A Nanobody Against the Helical Face of a Streptococcal Transcriptional Regulator

The target is a putative transcriptional regulator from Streptococcus merionis, and the sequence shown may be only one domain of it. The binder is a nanobody, a single antibody domain that usually meets its target through three loops, CDR1 to CDR3. Residues are numbered sequentially along each chain as shown.

Target sequence: MKKENLTTFIASRIRTLRKEKRYSQEKLAVDSGLDPRYVNKFENGRYNARLETIDKLLETLETSYSEFFQFDLQINQRELNQLLQILSEMPEEEQHEKLKAILTLLKS

Starting nanobody: QVQLVESGGGSVQAGGSLRLSCAASGSISSFRRIGWYRQAPGKQRELVAAIDSDGTTAYADFVKGRFTISRDNAKNTVYLQMNSLKPEDTAVYYCKASRLNPYDYRERVRYWGQGTQVTVSS

Computed backbone of the complex, before any changes:
């Protein structure tokens, strides 16, 4: 049985993203400046990776921290994700005004 | 806003050498990775070489020791020395830099140069 911990979560996310971007384990490792076998060993539970090493893998995969960690949003909330993205691109004062308007609409 | 300007491309015979330069309009020490990518006609853009903020380097497998990436922080410039060039190295070479978004560390910001053509004749 796999141990449910942060290392297992990170290894699983790396494997998923690597396959989506069509990287072999070797190519991802080499393009990240790591030993060619590193990603294979990491994905199979042979290593506890340093945070710096994970950051190199994410840089190669062109993956943001928000995409990588995917905390706490339901699949059925695609529109919520779009809204949050739009809000995050504006200044905080404008975010506040837009959120108040949305809340007013929803309460009616 | 950071601008990246490539130079040093051109035509060369197989076996020859070229040195590409990528000059940044801002400090290159703020980037997590600066590197070179290439795209041949009809092919996907692919990594050639990169240098990370900790000074470590990455090279695509096809480089096989022929290319060397380096940087000069005082000049805000990254170089790609390309030796033993082959016709299959013919492509547009792009400089790319990336860092965390300073307003949202959950996201990254990426900058691309305009590209410089490298043509290697047999």
């Amino acid at each position: 049985m796999k141990k449910e911990n942060l290392t297992t979560f990170i290894a699983s996310r790396i494997r998923t993203l690597r396959k989506e971007k069509r990287y072999s384990q070797e190519k991802l490792a080499v393009d990240s400046g790591l030993d060619p076998r590193y990603v294979n060993k990491f994905e199979n539970g042979r290593y506890n990776a340093r945070l710096e090493t994970i950051d190199k893998l994410l840089e190669t995969l062109e993956t943001s921290y928000s995409e990588f960690f995917q905390f706490d949003l339901q699949i059925n909330q695609r529109e919520l994700n779009q809204l949050l993205q739009i809000l995050s691109e504006m200044p905080e004062e404008e975010q506040h005004e837009k959120l108040k308007a949305i809340l007013t609409l929803l309460k009616s | 806003q950071v601008q990246l300007v490539e130079s040093g491309g051109g035509s060369v015979q197989a076996g020859g050498s070229l040195r590409l330069s990528c000059a940044a309009s801002g400090s290159i020490s703020s980037f997590r990775r600066i590197g070179w990518y290439r795209q041949a006609p009809g092919k996907q853009r692919e990594l050639v070489a990169a240098i990370d903020s900790d000074g470590t380097t990455a090279y695509a497998d096809f480089v096989k020791g022929r290319f060397t990436i380096s940087r000069d922080n005082a000049k805000n410039t990254v170089y790609l020395q390309m030796n033993s060039l082959k016709p299959e190295d013919t492509a547009v070479y792009y400089c790319k830099a990336s860092r965390l978004n300073p307003y949202d560390y959950r996201e990254r910001v990426r900058y691309w140069g305009q590209g410089t053509q490298v043509t290697v004749s047999s």

The site on the target combines helical residues with a short loop. It is rich in acid: Asp31, Asp55, Glu59 and Glu62 all lie within it, with Lys56 as a positive exception. Ser32, Thr60, Thr63, Ser64 and Ser66 add polar groups, and Tyr65 offers an aromatic surface.

The starting nanobody met this site largely with charge. Its Arg32, Lys96 and Arg108 formed salt bridges with target acids, while its Asp52 and Asp54 paired with target Lys56. Everything reported here, structures and outcomes alike, was computed by a model and not measured; whether any of these designs binds is unknown.

Trial 1. Record for R33Y + L100V + R106H. Predicted outcome: a large loss of affinity, so the parent sequence was kept. In the parent, Arg33 of CDR1 hydrogen-bonded through its side chain to the backbone of target Asp31 and to Thr60, and lay against Glu59. In CDR3, Leu100 covered target Tyr65, and the backbone of Arg106 paired with that of Tyr65 and Ser66. The model gave no reliable placement for the variant, so its new contacts cannot be described. One likely factor is that tyrosine lacks arginine's positive charge beside Glu59, but the three mutations were not separated here.

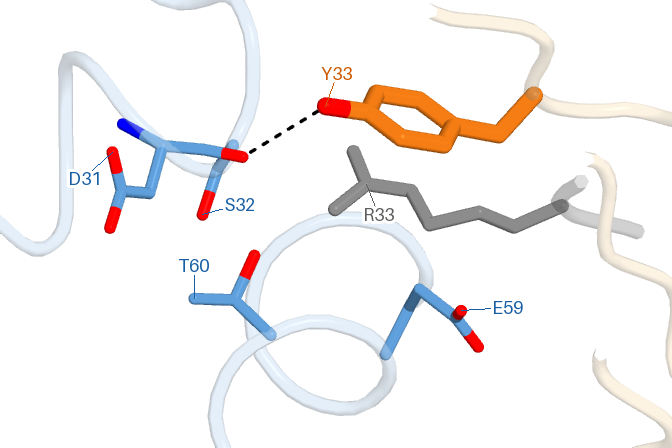
Close-up of R33Y, with the old side chain in gray, the new one in orange and target residues Asp31, Ser32, Glu59 and Thr60 in blue. Each close-up shows one of several predicted models, with close polar atoms joined by dashes; some don't hold up in repeat predictions, and the text doesn't count them.

Trial 2. In simulations of the complex with the target, the R108Y + R110K variant was predicted to bind far less favorably than the parent sequence, which stayed in place. Both residues belong to CDR3. Arg108 had formed salt bridges with target Asp55 and Glu59 and a side-chain hydrogen bond to the backbone of Thr63; Arg110 had engaged Glu62 and its backbone. No dependable pose emerged for the variant. Lysine keeps a positive charge at 110, whereas tyrosine gives it up at 108, which may have mattered more in this acidic setting.

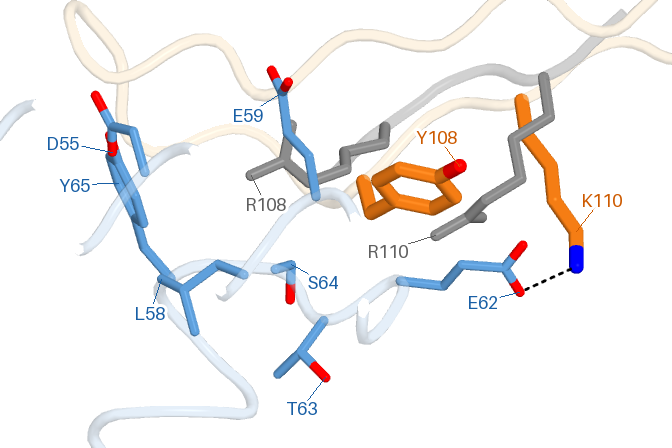
Close-up of R108Y and R110K, with target residues including Asp55, Glu59, Glu62 and Thr63.

Trial 3. Consider R33S, a single mutation in CDR1, which was predicted to worsen binding severely; the parent sequence was retained. Arg33 had reached the backbone of target Asp31, the side chain of Thr60 and the surface of Glu59. The serine variant could not be placed with confidence. Serine is short and uncharged, so it probably could not replace what the long, positive arginine supplied.

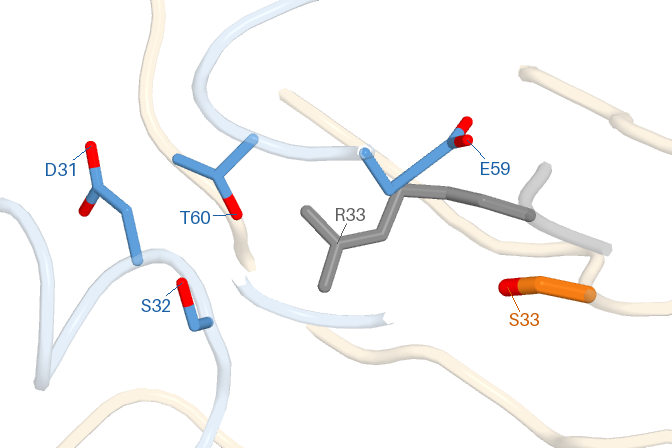
Close-up of R33S, with target residues Asp31, Ser32, Glu59 and Thr60.

Trial 4. Predicted binding to the target under R33Y was badly impaired, and the mutation was not carried forward. This was the CDR1 change from trial 1, now without its companions, so it was enough by itself to produce a large predicted loss. The same contacts with target Asp31, Glu59 and Thr60 were at stake, and again the model offered no trustworthy pose. Tyrosine is bulkier than serine but equally uncharged, which suggests that size alone does not substitute for arginine here.

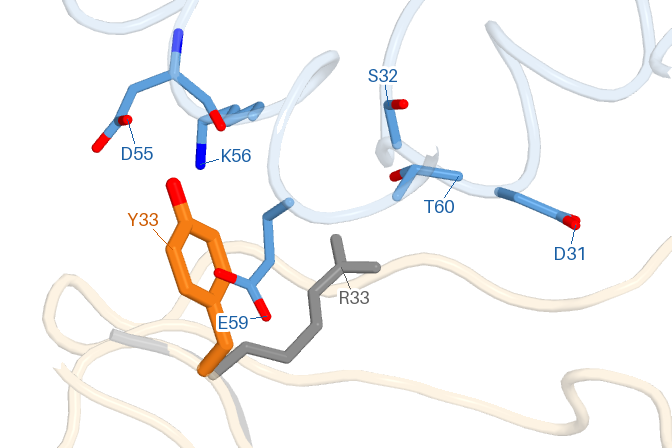
Close-up of R33Y laid onto the earlier design's pose, with target residues including Asp31, Glu59 and Thr60.

Trial 5. With R32K + K96R, predicted binding came out about equal to that of the parent sequence, which was left unchanged. In CDR1, Lys32 kept the salt bridge that Arg32 had made with target Asp55. In CDR3, Arg96 kept the bridge of Lys96 to Glu62 and added one to Glu59. Both exchanges preserved positive charge, the probable reason so little changed.

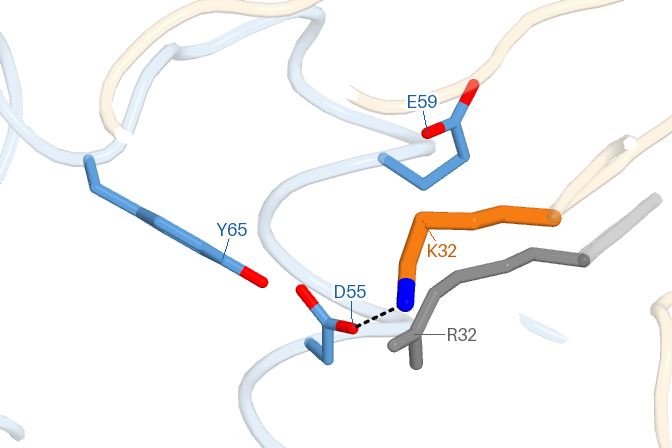
Close-up of R32K, with target residues Asp55, Glu59 and Tyr65.

Trial 6. Record for A58L + L100F. Predicted outcome: a large loss of affinity, with the parent sequence retained. Ala58, in CDR2, had sat against target Asp31, and Leu100, in CDR3, against Tyr65. The variant had no reliable pose. Both new side chains are larger than the old ones, so crowding is possible, but the pair does not show which position suffered.

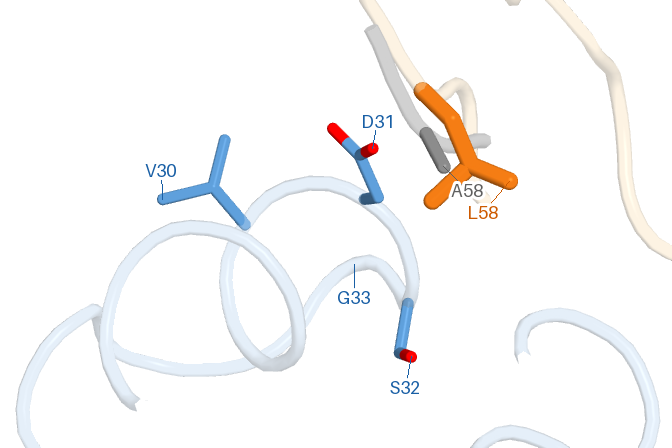
Close-up of A58L, with target residues Val30, Asp31, Ser32 and Gly33.

Trial 7. In simulations of the complex with the target, the D52F + S98L + R110K variant was predicted to bind more favorably than the parent sequence and replaced it. In CDR2, Asp52 gave up its salt bridge with target Lys56, and Phe52 instead lay across Ser32, Lys56 and Glu59. In CDR3, Leu98 exchanged a hydrogen bond to Glu59 for nonpolar contact with it, while Lys110 formed a salt bridge with Glu62. Nearby, Arg32 gained a salt bridge and packing with Glu59. The broader nonpolar contact may have helped, although no single mutation can be credited.

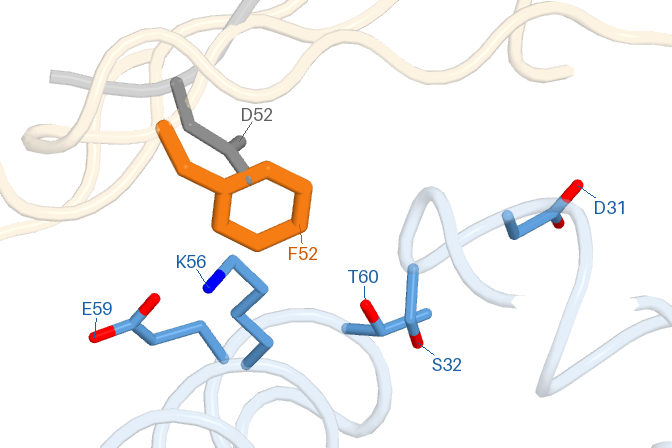
Close-up of D52F, with target residues including Ser32, Lys56 and Glu59.

Trial 8. Consider I34T, a single CDR1 mutation, which was predicted to improve binding and became part of the new parent sequence. Neither Ile34 nor Thr34 held a steady contact with the target. Elsewhere the model even lost two interactions: a hydrogen bond between the backbone of Arg106 and target Ser66, and the salt bridge between Arg108 and Glu59. The contacts therefore do not explain the predicted gain.

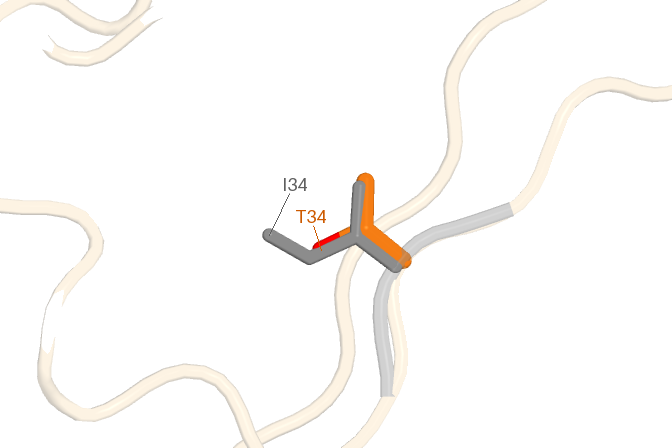
Close-up of I34T, where no target residue is close enough to be drawn.

Trial 9. Predicted binding to the target under R99L + L100F was improved, and both CDR3 mutations were carried forward. Residue 99 had no steady target contact before or after. Phe100 remained against target Tyr65, as Leu100 had been, and the binder's Tyr105 now joined it there. An aromatic ring plausibly suits the tyrosine surface better than leucine does, though the contribution of R99L was not isolated.

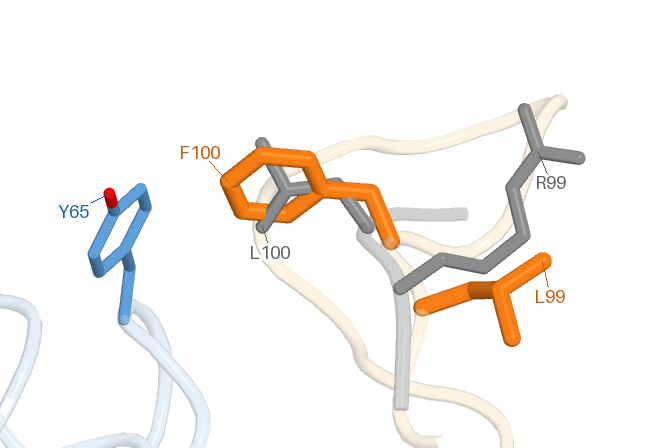
Close-up of L100F and R99L, with target residue Tyr65.

Trial 10. With F52Y + F100V, predicted binding came out far weaker than for the parent sequence, which stood. Phe52 had by then rested on target Ser32 and Lys56, and Phe100 on Tyr65. No confident arrangement was found for the variant. Valine is smaller than phenylalanine and not aromatic, so it may have covered Tyr65 poorly; the share owed to the added hydroxyl at position 52 is unknown.

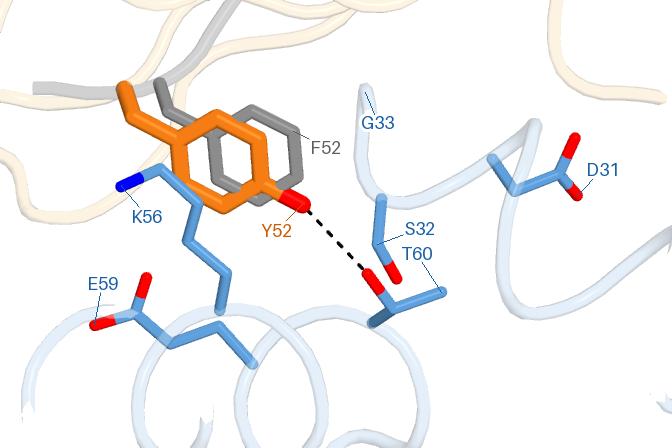
Close-up of F52Y, with target residues including Ser32, Lys56 and Glu59.

Trial 11. Record for F52W. Predicted outcome: a loss of affinity, plain but not among the largest, and the parent sequence was kept. Trp52 still covered target Ser32 and Lys56 and gained a hydrogen bond to Glu59, while Arg108 regained a salt bridge with the same acid. Against this, Arg32 lost its packing on Glu59. The bulkier tryptophan may have fitted less well, but the contacts alone do not settle the matter.

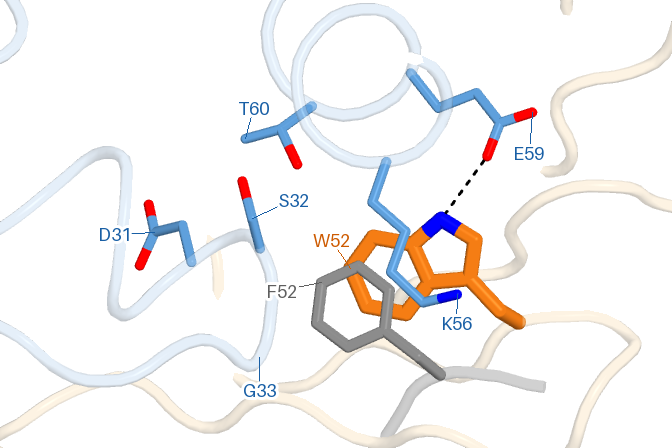
Close-up of F52W, with target residues including Ser32, Lys56 and Glu59.

Trial 12. In simulations of the complex with the target, the R33D + L98Y variant was predicted to bind far less favorably than the parent sequence, and neither mutation was adopted. Arg33 had held the backbone of target Asp31 and lain against Glu59 and Thr60; Leu98 had also covered Glu59. The variant's pose was too uncertain to read. Aspartate would place negative charge near target acids, a likely source of repulsion, though L98Y may have contributed.

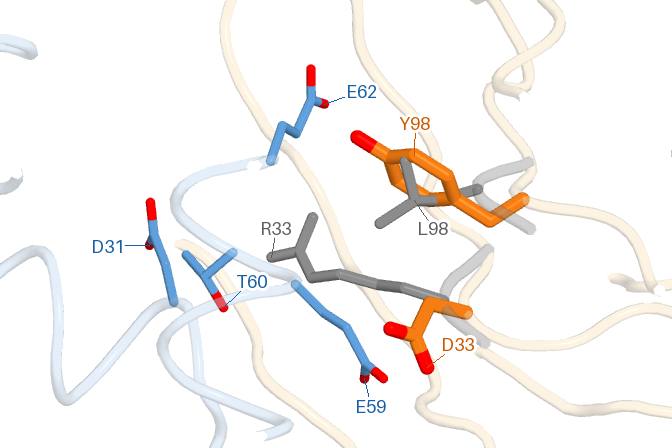
Close-up of R33D and L98Y laid onto the earlier design's pose, with target residues Asp31, Glu59, Thr60 and Glu62.

Trial 13. Consider R32A, a single CDR1 mutation, which was predicted to worsen binding greatly; the parent sequence remained. Arg32 had formed salt bridges with target Asp55 and Glu59. Ala32 still touched Glu59 but lost both bridges, and Arg108 lost its packing on Thr63. The missing positive charge is the likeliest reason, consistent with the tolerance of lysine at this position in trial 5.

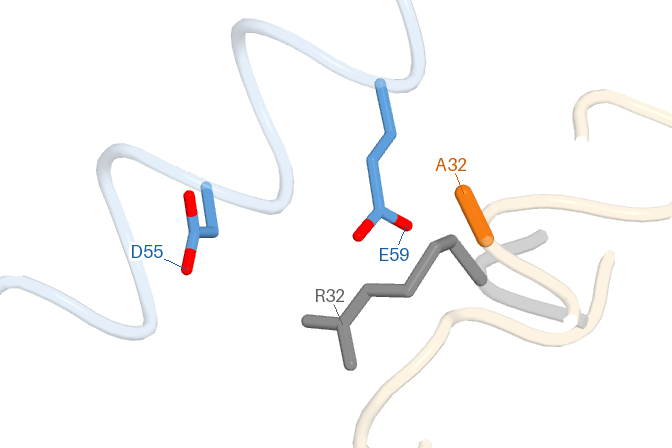
Close-up of R32A, with target residues Asp55 and Glu59.

Trial 14. Predicted binding to the target under L98S + R108Y + K110R was severely impaired, so these CDR3 mutations were set aside. Ser98 had no steady contact where Leu98 had covered target Glu59. Tyr108 lay against Glu62 and Ser64 but lost the side-chain hydrogen bond to the backbone of Thr63. Arg110 kept the salt bridge with Glu62. The backbone pairing of Arg106 with Tyr65 and Ser66 also disappeared, as did the hydrogen bond between Glu107 and Ser66. The loss of nonpolar cover at 98 and of charge at 108 may both have counted.

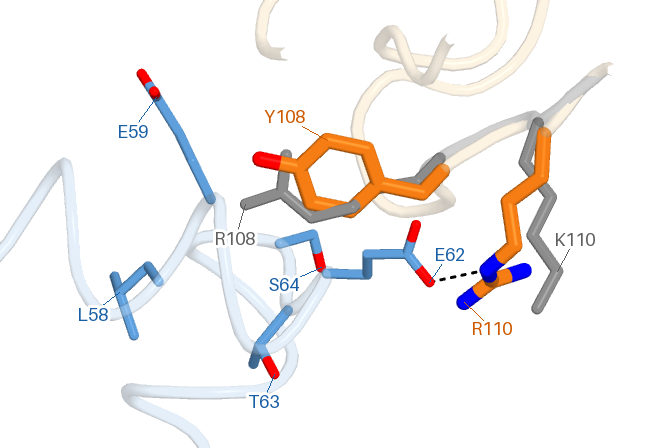
Close-up of R108Y and K110R, with the old binder laid onto the new pose and target residues including Glu62, Thr63 and Ser64.

Trial 15. With T57D + L98I + R108E, predicted binding came out far weaker than for the parent sequence, which was retained. Thr57 had made only marginal contact with target Gly33, Leu98 had covered Glu59, and Arg108 had engaged Thr63 and Ser64. The model could not place the variant reliably. Glu108 would reverse the charge close to target acids, a plausible cause of repulsion, but the effects were not separated.

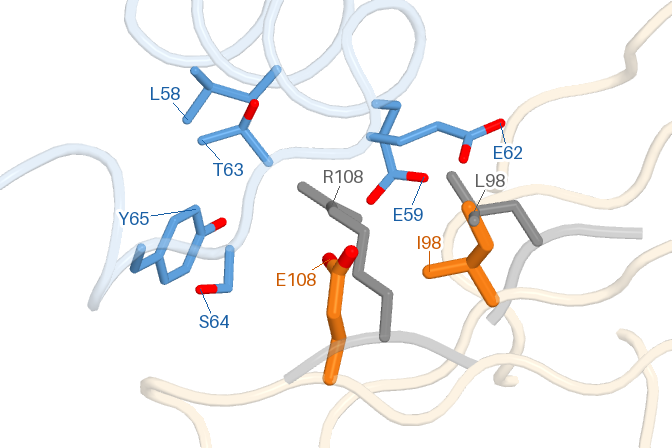
Close-up of R108E and L98I, with target residues including Glu59, Glu62, Thr63 and Ser64.

Trial 16. Record for D54L + A58M. Predicted outcome: a large loss of affinity, leaving the parent sequence as it was. Both positions are in CDR2. Asp54 had formed a salt bridge with target Lys56, and Ala58 had sat against Asp31. No firm pose was obtained. Leucine cannot form that salt bridge, which may explain part of the loss; the larger methionine may account for some as well.

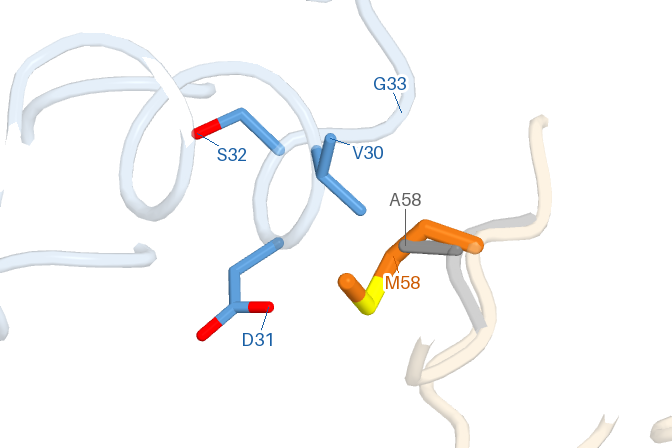
Close-up of A58M laid onto the earlier design's pose, with target residues Val30, Asp31, Ser32 and Gly33.

Trial 17. In simulations of the complex with the target, the T56Y + R108S variant was predicted to bind far less favorably than the parent sequence and was not adopted. In CDR2, Tyr56 kept contact with target Lys56 and added packing on Gly33 and a side-chain hydrogen bond to its backbone. In CDR3, Ser108 retained only a marginal touch on Ser64, without the hydrogen bond to the backbone of Thr63. Serine's short side chain probably left the contacts of Arg108 unreplaced, and the added contacts at 56 did not compensate.

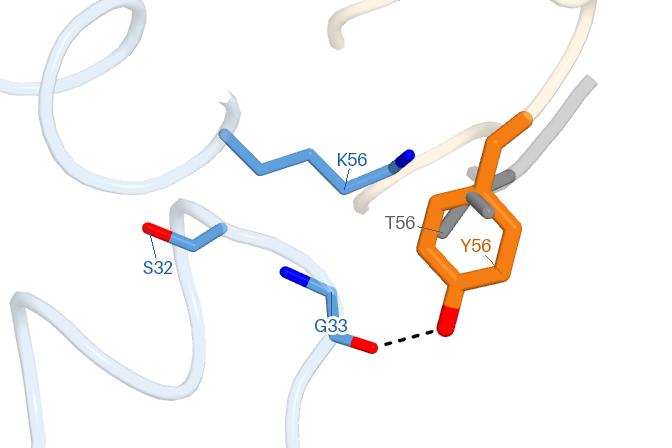
Close-up of T56Y, with target residues Ser32, Gly33 and Lys56.

Trial 18. Consider R32H + R33W + Y105G, which was predicted to worsen binding greatly, so the parent sequence was kept. Arg32 had bridged target Asp55 and Glu59, Arg33 had engaged Asp31, Glu59 and Thr60, and Tyr105 had covered Tyr65. The variant had no reliable pose. Two arginines facing an acidic surface were removed together with an aromatic side chain, and any of these changes could have contributed.

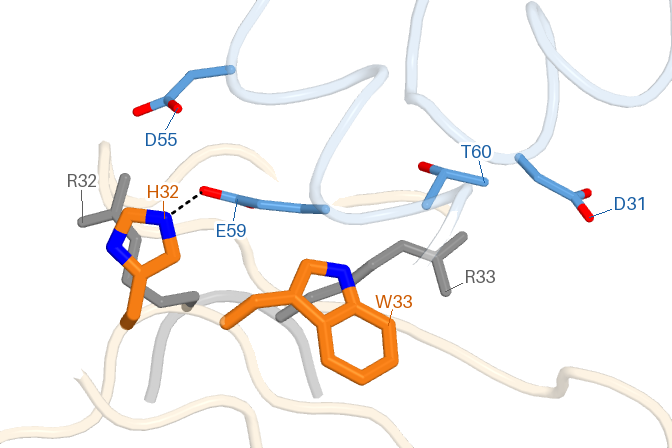
Close-up of R33W and R32H, with target residues Asp31, Asp55, Glu59 and Thr60.

The best design overall was the parent sequence established in trial 9. It carried D52F, S98L, R110K, I34T, R99L and L100F, and its predicted binding was far stronger than that of the starting nanobody.

Final nanobody: QVQLVESGGGSVQAGGSLRLSCAASGSISSFRRTGWYRQAPGKQRELVAAIFSDGTTAYADFVKGRFTISRDNAKNTVYLQMNSLKPEDTAVYYCKALLFNPYDYRERVKYWGQGTQVTVSS

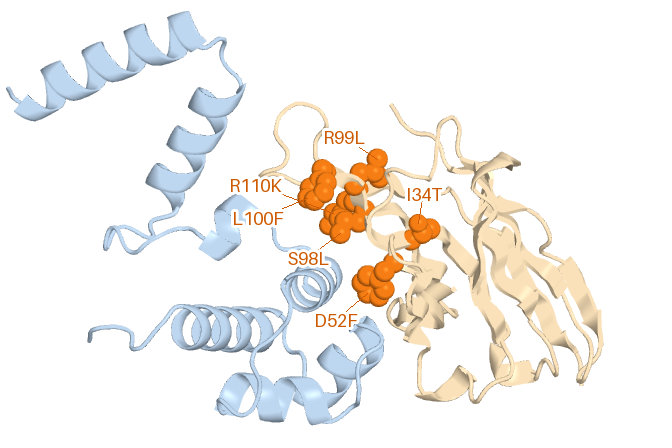
The whole final complex, with the target in pale blue, the binder in pale orange and the side chains that differ from the start as orange spheres.

What this target wants from a binder, as far as the predictions favor anything, is positive charge set against its acids and nonpolar cover beside it. Position 33 gave the firmest lesson: arginine was favored, and serine or tyrosine alone brought large predicted losses. Position 32 called for a positive side chain facing Asp55 and Glu59; lysine was tolerated alongside K96R, while alanine was not. Lysine or arginine at 96 and 110 could pair with Glu62, though neither position was tested alone. Arginine at 108 also appeared valuable, since tyrosine, glutamate and serine all accompanied large predicted losses, but always with other mutations.

For nonpolar cover, phenylalanine at 52 was preferred to tryptophan, and leucine at 98 was part of a predicted improvement. Phenylalanine at 100 suited Tyr65 in the final setting, although it had fared poorly earlier beside A58L; valine there appeared only in losing combinations. Keeping Asp54 opposite Lys56 and a small alanine at 58 was the cautious choice, as their replacements were tried only in company and came with large predicted losses. Threonine at 34 was predicted to help for reasons the contacts do not show. Above all, the predictions advise against removing the arginine at 33 or the positive charge at 32, and they give reason to be wary of placing new negative charge near Asp31, Glu59 and Glu62.